The starting design was a nanobody (VHH) that sat against a mostly helical face of its target, a RelE/ParE family toxin of a type II toxin-antitoxin system from the Terrabacteria group. All structures and binding outcomes described here were predicted by a model, not measured.

Target sequence: MERYRVELLPAAYLDLDEIFDYIMAENPHAANEILESIMQSLERLENYPHSGAPLLDRSLKKFSFRMVIIDPYIAFYRFIGNQVIVYRILHGARNYSRLLKDMIE

Starting nanobody: EVQLVESGGGVVQPGGSLRLSCAASGFTISRNGMSWVRQAPGKGPEWVSHILSRFSFTRYADSVKGRFTISRDNSKNTLYLQMNSLRPEDTALYYCAKPTDGPGLVERALSSQGTLVTVSS

Predicted starting complex, target first:
């Protein structure tokens, strides 16, 4: 089975920083567990790059974003040029459409 | 049996540097998130730095950001903390920690003794 590279953009690393800092203030063990869970879910994309749910947002439909859900967070990625590019990792309640649109445009 | 053995501590003047080591046995550090935690005299444990198992993610407490660097050598199953520009406030017993089944910031039950860093003129 082919194995694809998974790359996180700088914005996604900053999102992880924010998530870690937010949870770390209250529960350091939980901060580690959620971030490791996120990393494990993204690692599976090395073998299953199409396993994420398609993002069907009207304004972003043409860009073929996919989602990996690590409740309460969502990782947004695209499979482009034989690699997985993770754009953002955001809380599911956020207005991700605007944030993703800013990165693509 | 999981064991973590810290070393590299000592007495150093302000502005000096030390590199701490944490040799792990009984598990593979490359597959786990790992932390450095410190405890100053008379204070509770303070998280210092964290490295995730994948994707080059590292984090630092604000008090050490820019001065400390966490890293690991998977071939030696060893975690490191490079401490530069040391200040008296960095004086503490330093532990490495594996996030495990138990709750809390540091899992001291993992047989860690820590390594003492004293920064003084």

Residues are numbered sequentially along each chain, without an antibody numbering scheme. The nanobody's Trp47, His50, Phe57 and Arg59 gathered around target Phe20, while its Leu52 and Phe55 met target Met39. Polar contacts accompanied this hydrophobic packing: binder Gly33 and Ser53 hydrogen-bonded to target Glu36, binder Arg54 formed salt bridges with target Glu43 and Glu46, and binder Arg59 did so with target Asp17 and Asp21. Each mutant was made from, and compared with, the best design up to that point, called the working design.

## Mutant 1: F57Y

With F57Y, the nanobody was predicted to bind more tightly. The phenylalanine had rested on target Leu16, Asp17, Phe20 and Leu35. Tyrosine exchanged the Phe20 contact for target Tyr13 and Met39, and added hydrogen bonds to Asp17 and the backbone of Leu16 and Asp17. Its hydroxyl probably suited the polar rim of this patch while the ring preserved the packing. This mutant became the working design.

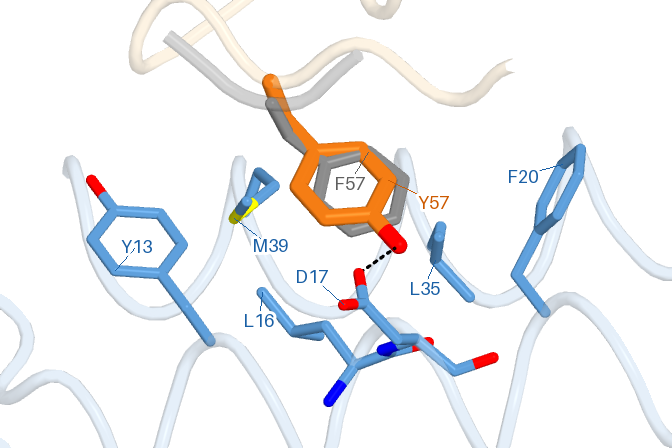
F57Y, with the old side chain in gray, the new one in orange, and target Tyr13, Leu16, Asp17, Phe20, Leu35 and Met39 in blue. Here and below, any dashes link polar atoms that lie close in one sampled model; only those that persist from model to model count as bonds in the text.

## Mutant 2: G33I, S53R, R54G

Combining G33I, S53R and R54G greatly reduced predicted binding. Binder Gly33, Ser53 and Arg54 had all engaged target Glu36, and the mutant could not be placed reliably on the target. Disruption of that polar cluster is plausible, but no single substitution can be blamed.

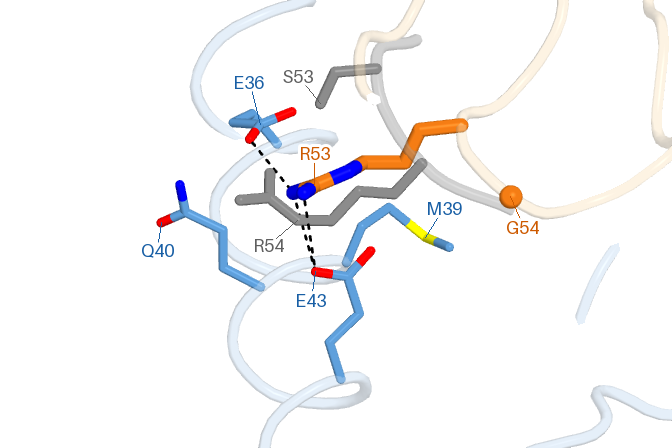
S53R and R54G beside target Glu36, Met39, Gln40 and Glu43.

## Mutant 3: H50M, R59K, D101H

The mutant carrying H50M, R59K and D101H ranked lower. Methionine preserved the packing against target Phe20 and Asn32 but lacked histidine's hydrogen bond to Asn32. Lysine paired with target Asp21 alone, where arginine had also reached Asp17, and binder His101 only grazed target Glu33. The lost polar contacts may have contributed.

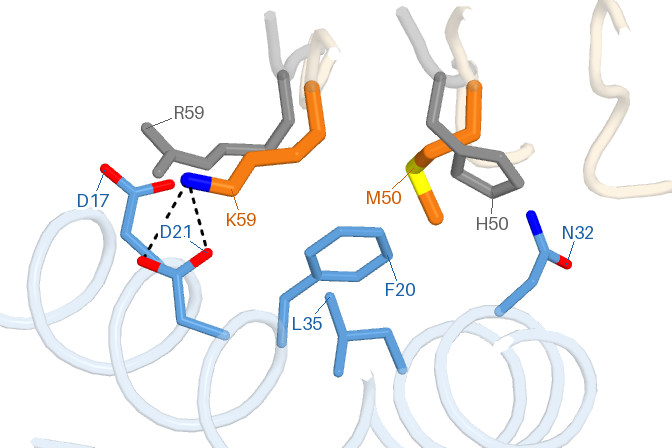
R59K and H50M with target Asp17, Phe20, Asp21, Asn32 and Leu35.

## Mutant 4: S53N, R54H, R59S

Predicted affinity was far lower with S53N, R54H and R59S, and no dependable arrangement of the complex emerged. The replaced residues had supplied hydrogen bonds or salt bridges to target Asp17, Asp21, Glu36 and Glu43. Removing two arginines at once may have left this acidic surface poorly matched.

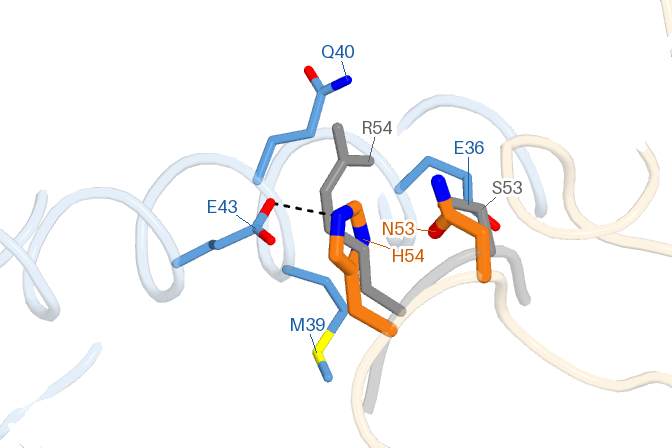
R54H and S53N near target Glu36, Met39, Gln40 and Glu43.

## Mutant 5: G33N, S53K, T100L

With G33N, S53K and T100L, the nanobody was predicted to bind much worse. Its position was too uncertain for contacts to be read. Binder Thr100 had only brushed target His29 in the working design, so suspicion falls more on enlarging Gly33 and Ser53, the small binder residues that held target Glu36.

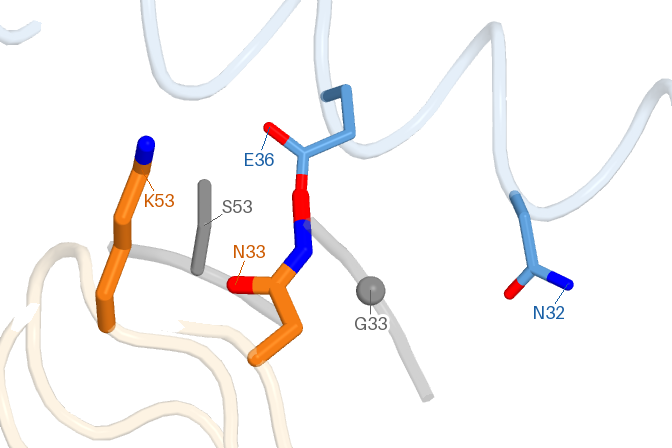
G33N and S53K next to target Asn32 and Glu36.

## Mutant 6: G33R, R54L, Y57M

The substitutions G33R, R54L and Y57M together ranked far lower, again without a trustworthy placement. They put a bulky residue where glycine had approached target Glu36, removed a charge that paired with target Glu36 and Glu43, and took away the ring and hydroxyl beside target Asp17. Any of these could have mattered.

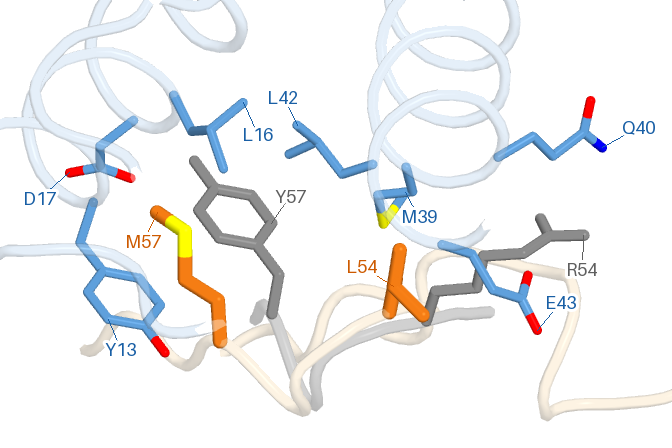
Y57M and R54L among target Tyr13, Leu16, Asp17, Met39, Gln40, Leu42 and Glu43.

## Mutant 7: I29F, L105D, R108S

Predicted binding improved with I29F, L105D and R108S. Binder Leu105 had lain against target Pro28, whereas aspartate lay against target His29, a reasonable neighbour for a carboxylate. Binder positions 29 and 108 had no lasting target contact before or after. Elsewhere, binder Pro103 gained packing with target Phe20 and Met24, so the benefit may have been indirect. All three substitutions were carried forward, their separate effects unknown.

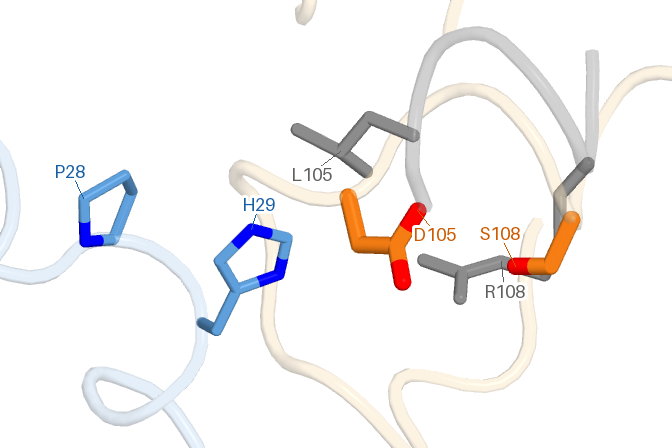
L105D and R108S, shown with target Pro28 and His29.

## Mutant 8: R54K

R54K left predicted binding essentially unchanged. Lysine reproduced arginine's packing and salt bridge with target Glu43, suggesting that arginine's branched, charged tip was not required here. The working design kept Arg54.

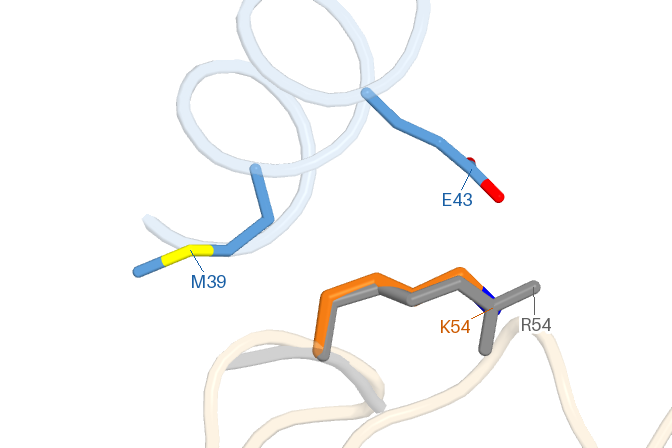
R54K beside target Met39 and Glu43.

## Mutant 9: Y57F, P99S, D105M

A mutant with Y57F, P99S and D105M was predicted to bind far more weakly, and the model settled on no reliable complex. The hydroxyl of binder Tyr57 was gone, and the other substitutions replaced residues that had touched target Asn32 and His29. A cost from losing the hydroxyl would agree with mutant 1, though it need not explain the whole drop.

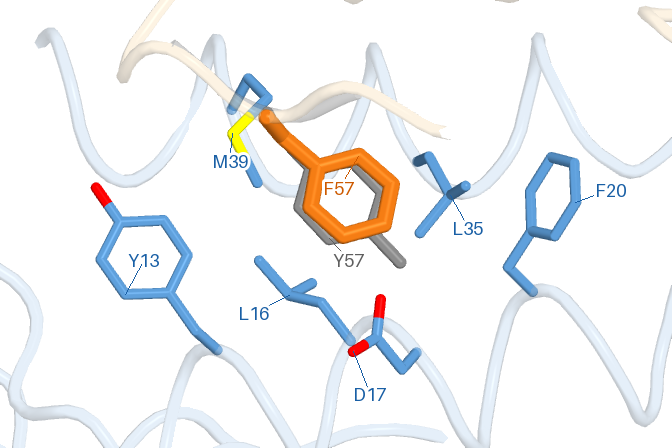
Y57F with target Tyr13, Leu16, Asp17, Phe20, Leu35 and Met39.

## Mutant 10: R59K

On its own, R59K ranked higher and entered the working design. Lysine still lay against target Asp17 and Phe20 and paired with Asp21, but lacked arginine's salt bridge to Asp17. These contacts do not explain the gain. The result does suggest that H50M or D101H caused the decline in mutant 3, although the background sequence differed.

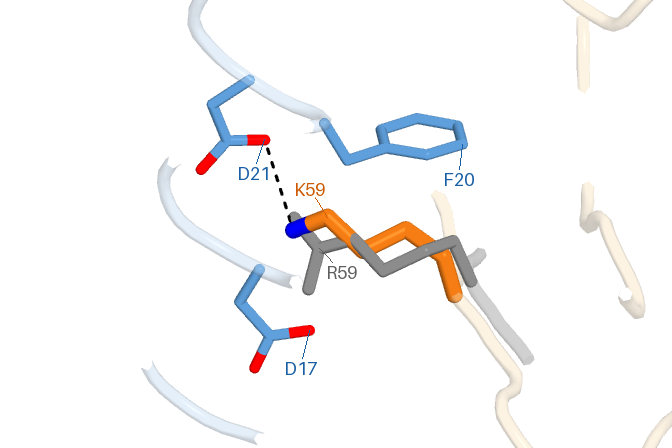
R59K near target Asp17, Phe20 and Asp21.

## Mutant 11: H50Y

H50Y lowered predicted affinity. Like histidine, tyrosine touched target Phe20 and hydrogen-bonded to target Asn32, and it also reached target Leu35. The larger ring may have fitted less comfortably, but the contacts show no clear cause. Touching more of the target did not make a better design.

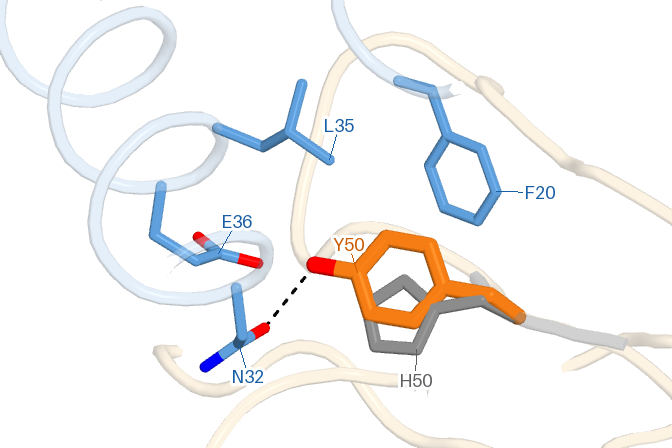
H50Y among target Phe20, Asn32, Leu35 and Glu36.

## Mutant 12: F55G, K59R, D105N

With F55G, K59R and D105N, the nanobody was predicted to bind better. Glycine gave up the phenylalanine's extensive contacts with target Val6, Leu8, Tyr13, Met39, Leu42 and Glu43. Arginine restored the salt bridge to target Asp17, and binder Asn105 only skimmed target Pro28.

The nanobody also shifted, bringing its Trp47 onto target Met24, its Ser56 onto target Met39 and its Tyr57 onto target Phe20. A flexible glycine may have allowed this reseating, but no mutant tested it alone. All three substitutions passed into the working design.

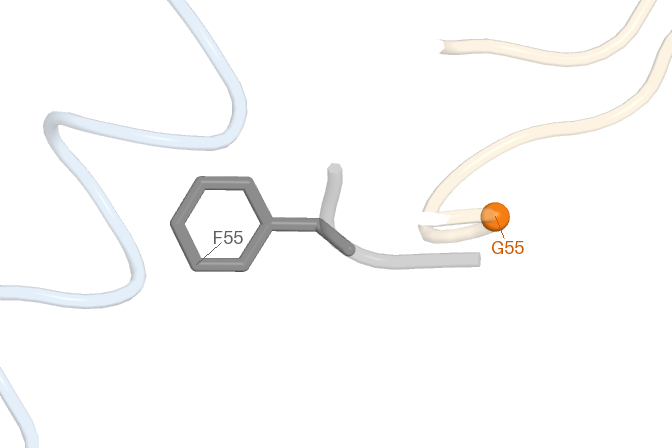
F55G, with the old binder overlaid on the new pose and no target residue near enough to draw.

## Mutant 13: I51Y, L52V, G102D

Predicted binding fell sharply with I51Y, L52V and G102D. Binder Leu52 had spanned target Asn32, Leu35, Glu36 and Met39, while the shorter valine reached only Leu35 and Glu36. Binder Ser56 also lost target Met39, and the new residues at binder positions 51 and 102 found no stable partner. Thinner packing along the helix is one possible cause.

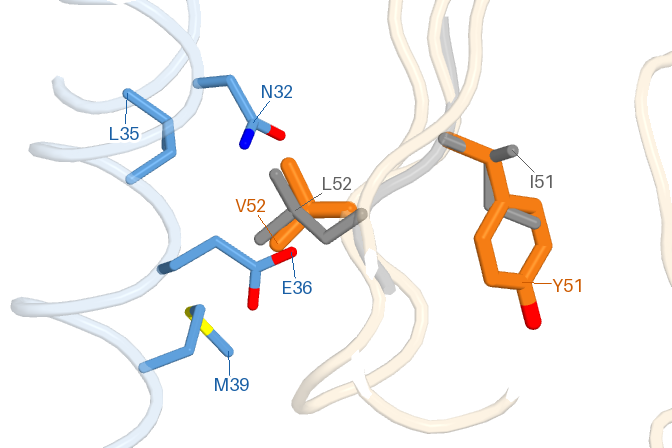
L52V and I51Y with target Asn32, Leu35, Glu36 and Met39.

## Mutant 14: P103N

The P103N mutant was predicted to bind more weakly. Proline had rested on target Glu26, whereas asparagine made no persistent contact. Binder Pro99 also left target Pro28, and binder Thr100 lost its backbone hydrogen bond with target His29. Proline's rigid ring probably helped hold this binder loop in shape.

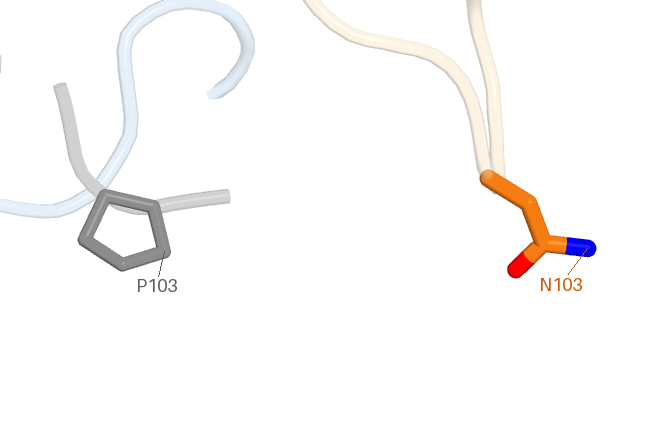
P103N, with the old binder superimposed on the new pose and no target residue close enough to show.

## Mutant 15: D101I

D101I ranked far below the working design. Aspartate had sat against target His29, but the mutant adopted a different pose, with isoleucine against target Val6, Leu8, Met39 and Leu42. The new side chain may have favored that hydrophobic patch at the expense of the established interface.

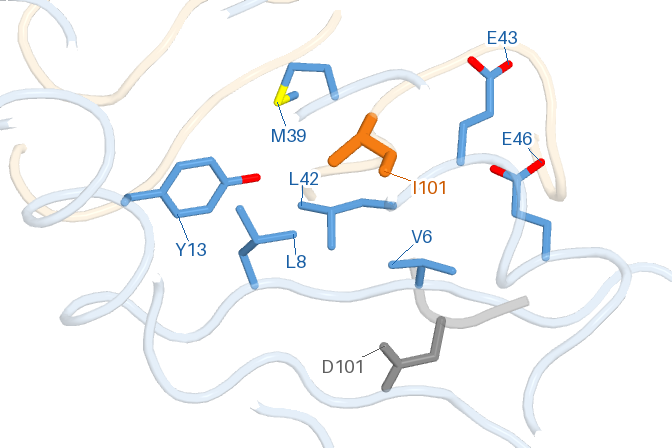
D101I, with the old binder overlaid on the new pose, near target Val6, Leu8, Tyr13, Met39, Leu42, Glu43 and Glu46.

## Mutant 16: R54Q, G102H, N105E

Predicted affinity stayed about the same with R54Q, G102H and N105E, which were not kept. None of the new residues held a steady contact, and the salt bridge to target Glu43 disappeared. That bridge apparently contributed little in this design, unless the other substitutions offset its loss.

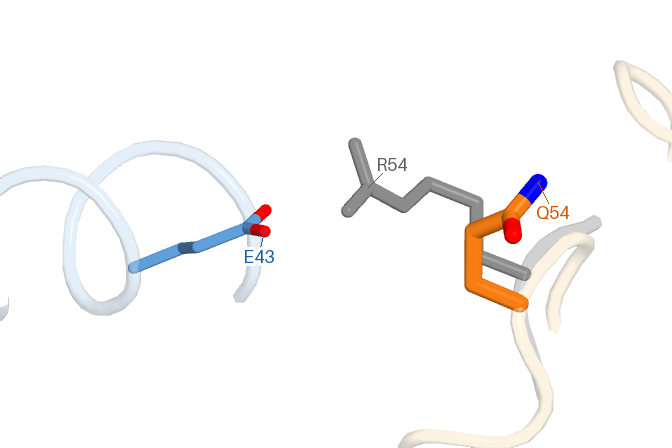
R54Q beside target Glu43.

## Mutant 17: G33E

G33E strongly reduced predicted binding. Glycine had lightly touched target Asn32 and Glu36. Glutamate lay against Asn32 in a shifted complex, where binder Trp47 lost target Phe20 and Met24 and binder His50 lost its hydrogen bond to Asn32. Lack of room seems a likelier common cause than charge, since isoleucine, asparagine and arginine here also accompanied large declines, albeit alongside other substitutions.

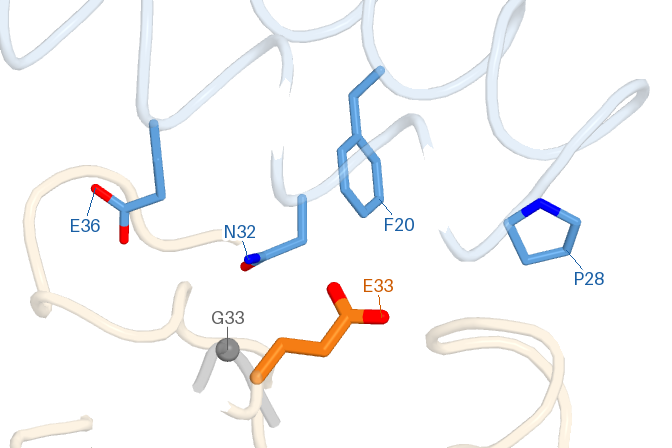
G33E among target Phe20, Pro28, Asn32 and Glu36.

## Mutant 18: Y57V

With Y57V, the nanobody was predicted to bind far worse and could not be positioned with confidence. Tyrosine had covered target Leu16, Phe20 and Leu35 while hydrogen-bonding to target Asp17. Valine is hydrophobic, but it has no hydroxyl and was presumably too short to fill that site.

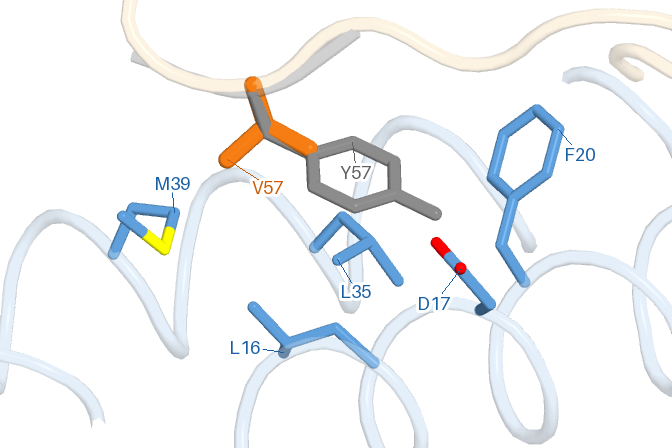
Y57V, with the mutant overlaid on the earlier design's pose, beside target Leu16, Asp17, Phe20, Leu35 and Met39.

## The final design and what the target wants

Mutant 12 was the best design overall. It ranked far above the start, had a confidently predicted interface, and differed from the start by I29F, F55G, F57Y, L105N and R108S.

Final nanobody: EVQLVESGGGVVQPGGSLRLSCAASGFTFSRNGMSWVRQAPGKGPEWVSHILSRGSYTRYADSVKGRFTISRDNSKNTLYLQMNSLRPEDTALYYCAKPTDGPGNVESALSSQGTLVTVSS

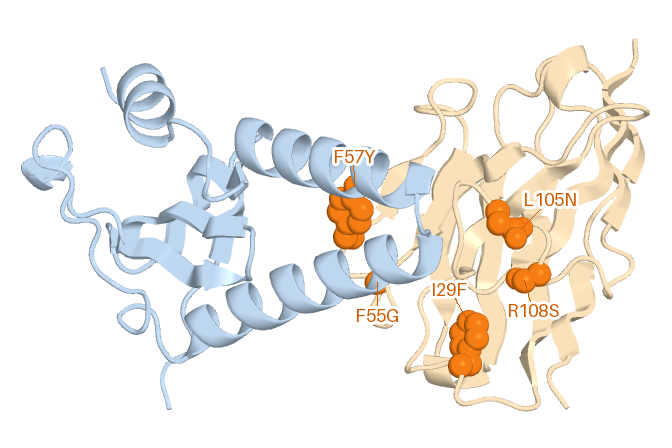
The whole final complex, with the target in pale blue, the binder in pale orange and the side chains that differ from the start as orange spheres.

The predictions favor a binder that covers the target's hydrophobic Leu16, Phe20, Met24, Leu35 and Met39 while satisfying the polar residues beside them. The clearest preference is for tyrosine at binder position 57, which combines aromatic packing with a hydrogen bond to target Asp17. Binder Trp47, His50 and Leu52 extend that packing, with histidine preferred to tyrosine beside target Asn32. Trp47 was never varied, and Leu52 only in combination.

On the polar side, the favored designs keep a small hydrogen-bonding serine at binder position 53, facing target Glu36, and a positive charge at position 59, facing target Asp17 and Asp21. Lysine ranked higher there in the direct comparison, although the final design carries arginine. The binder's loop from Pro99 to Pro103 meets the target between Glu26 and Asn32, and fared best with Asp101 and Pro103 retained. Binder positions 54 and 105 appear more tolerant, and position 55 does not need an aromatic ring.

The predictions argue against adding a bulky side chain at binder Gly33, shrinking its Tyr57, putting a hydrophobic residue such as isoleucine at its position 101, or replacing several partners of the target's acidic residues at once.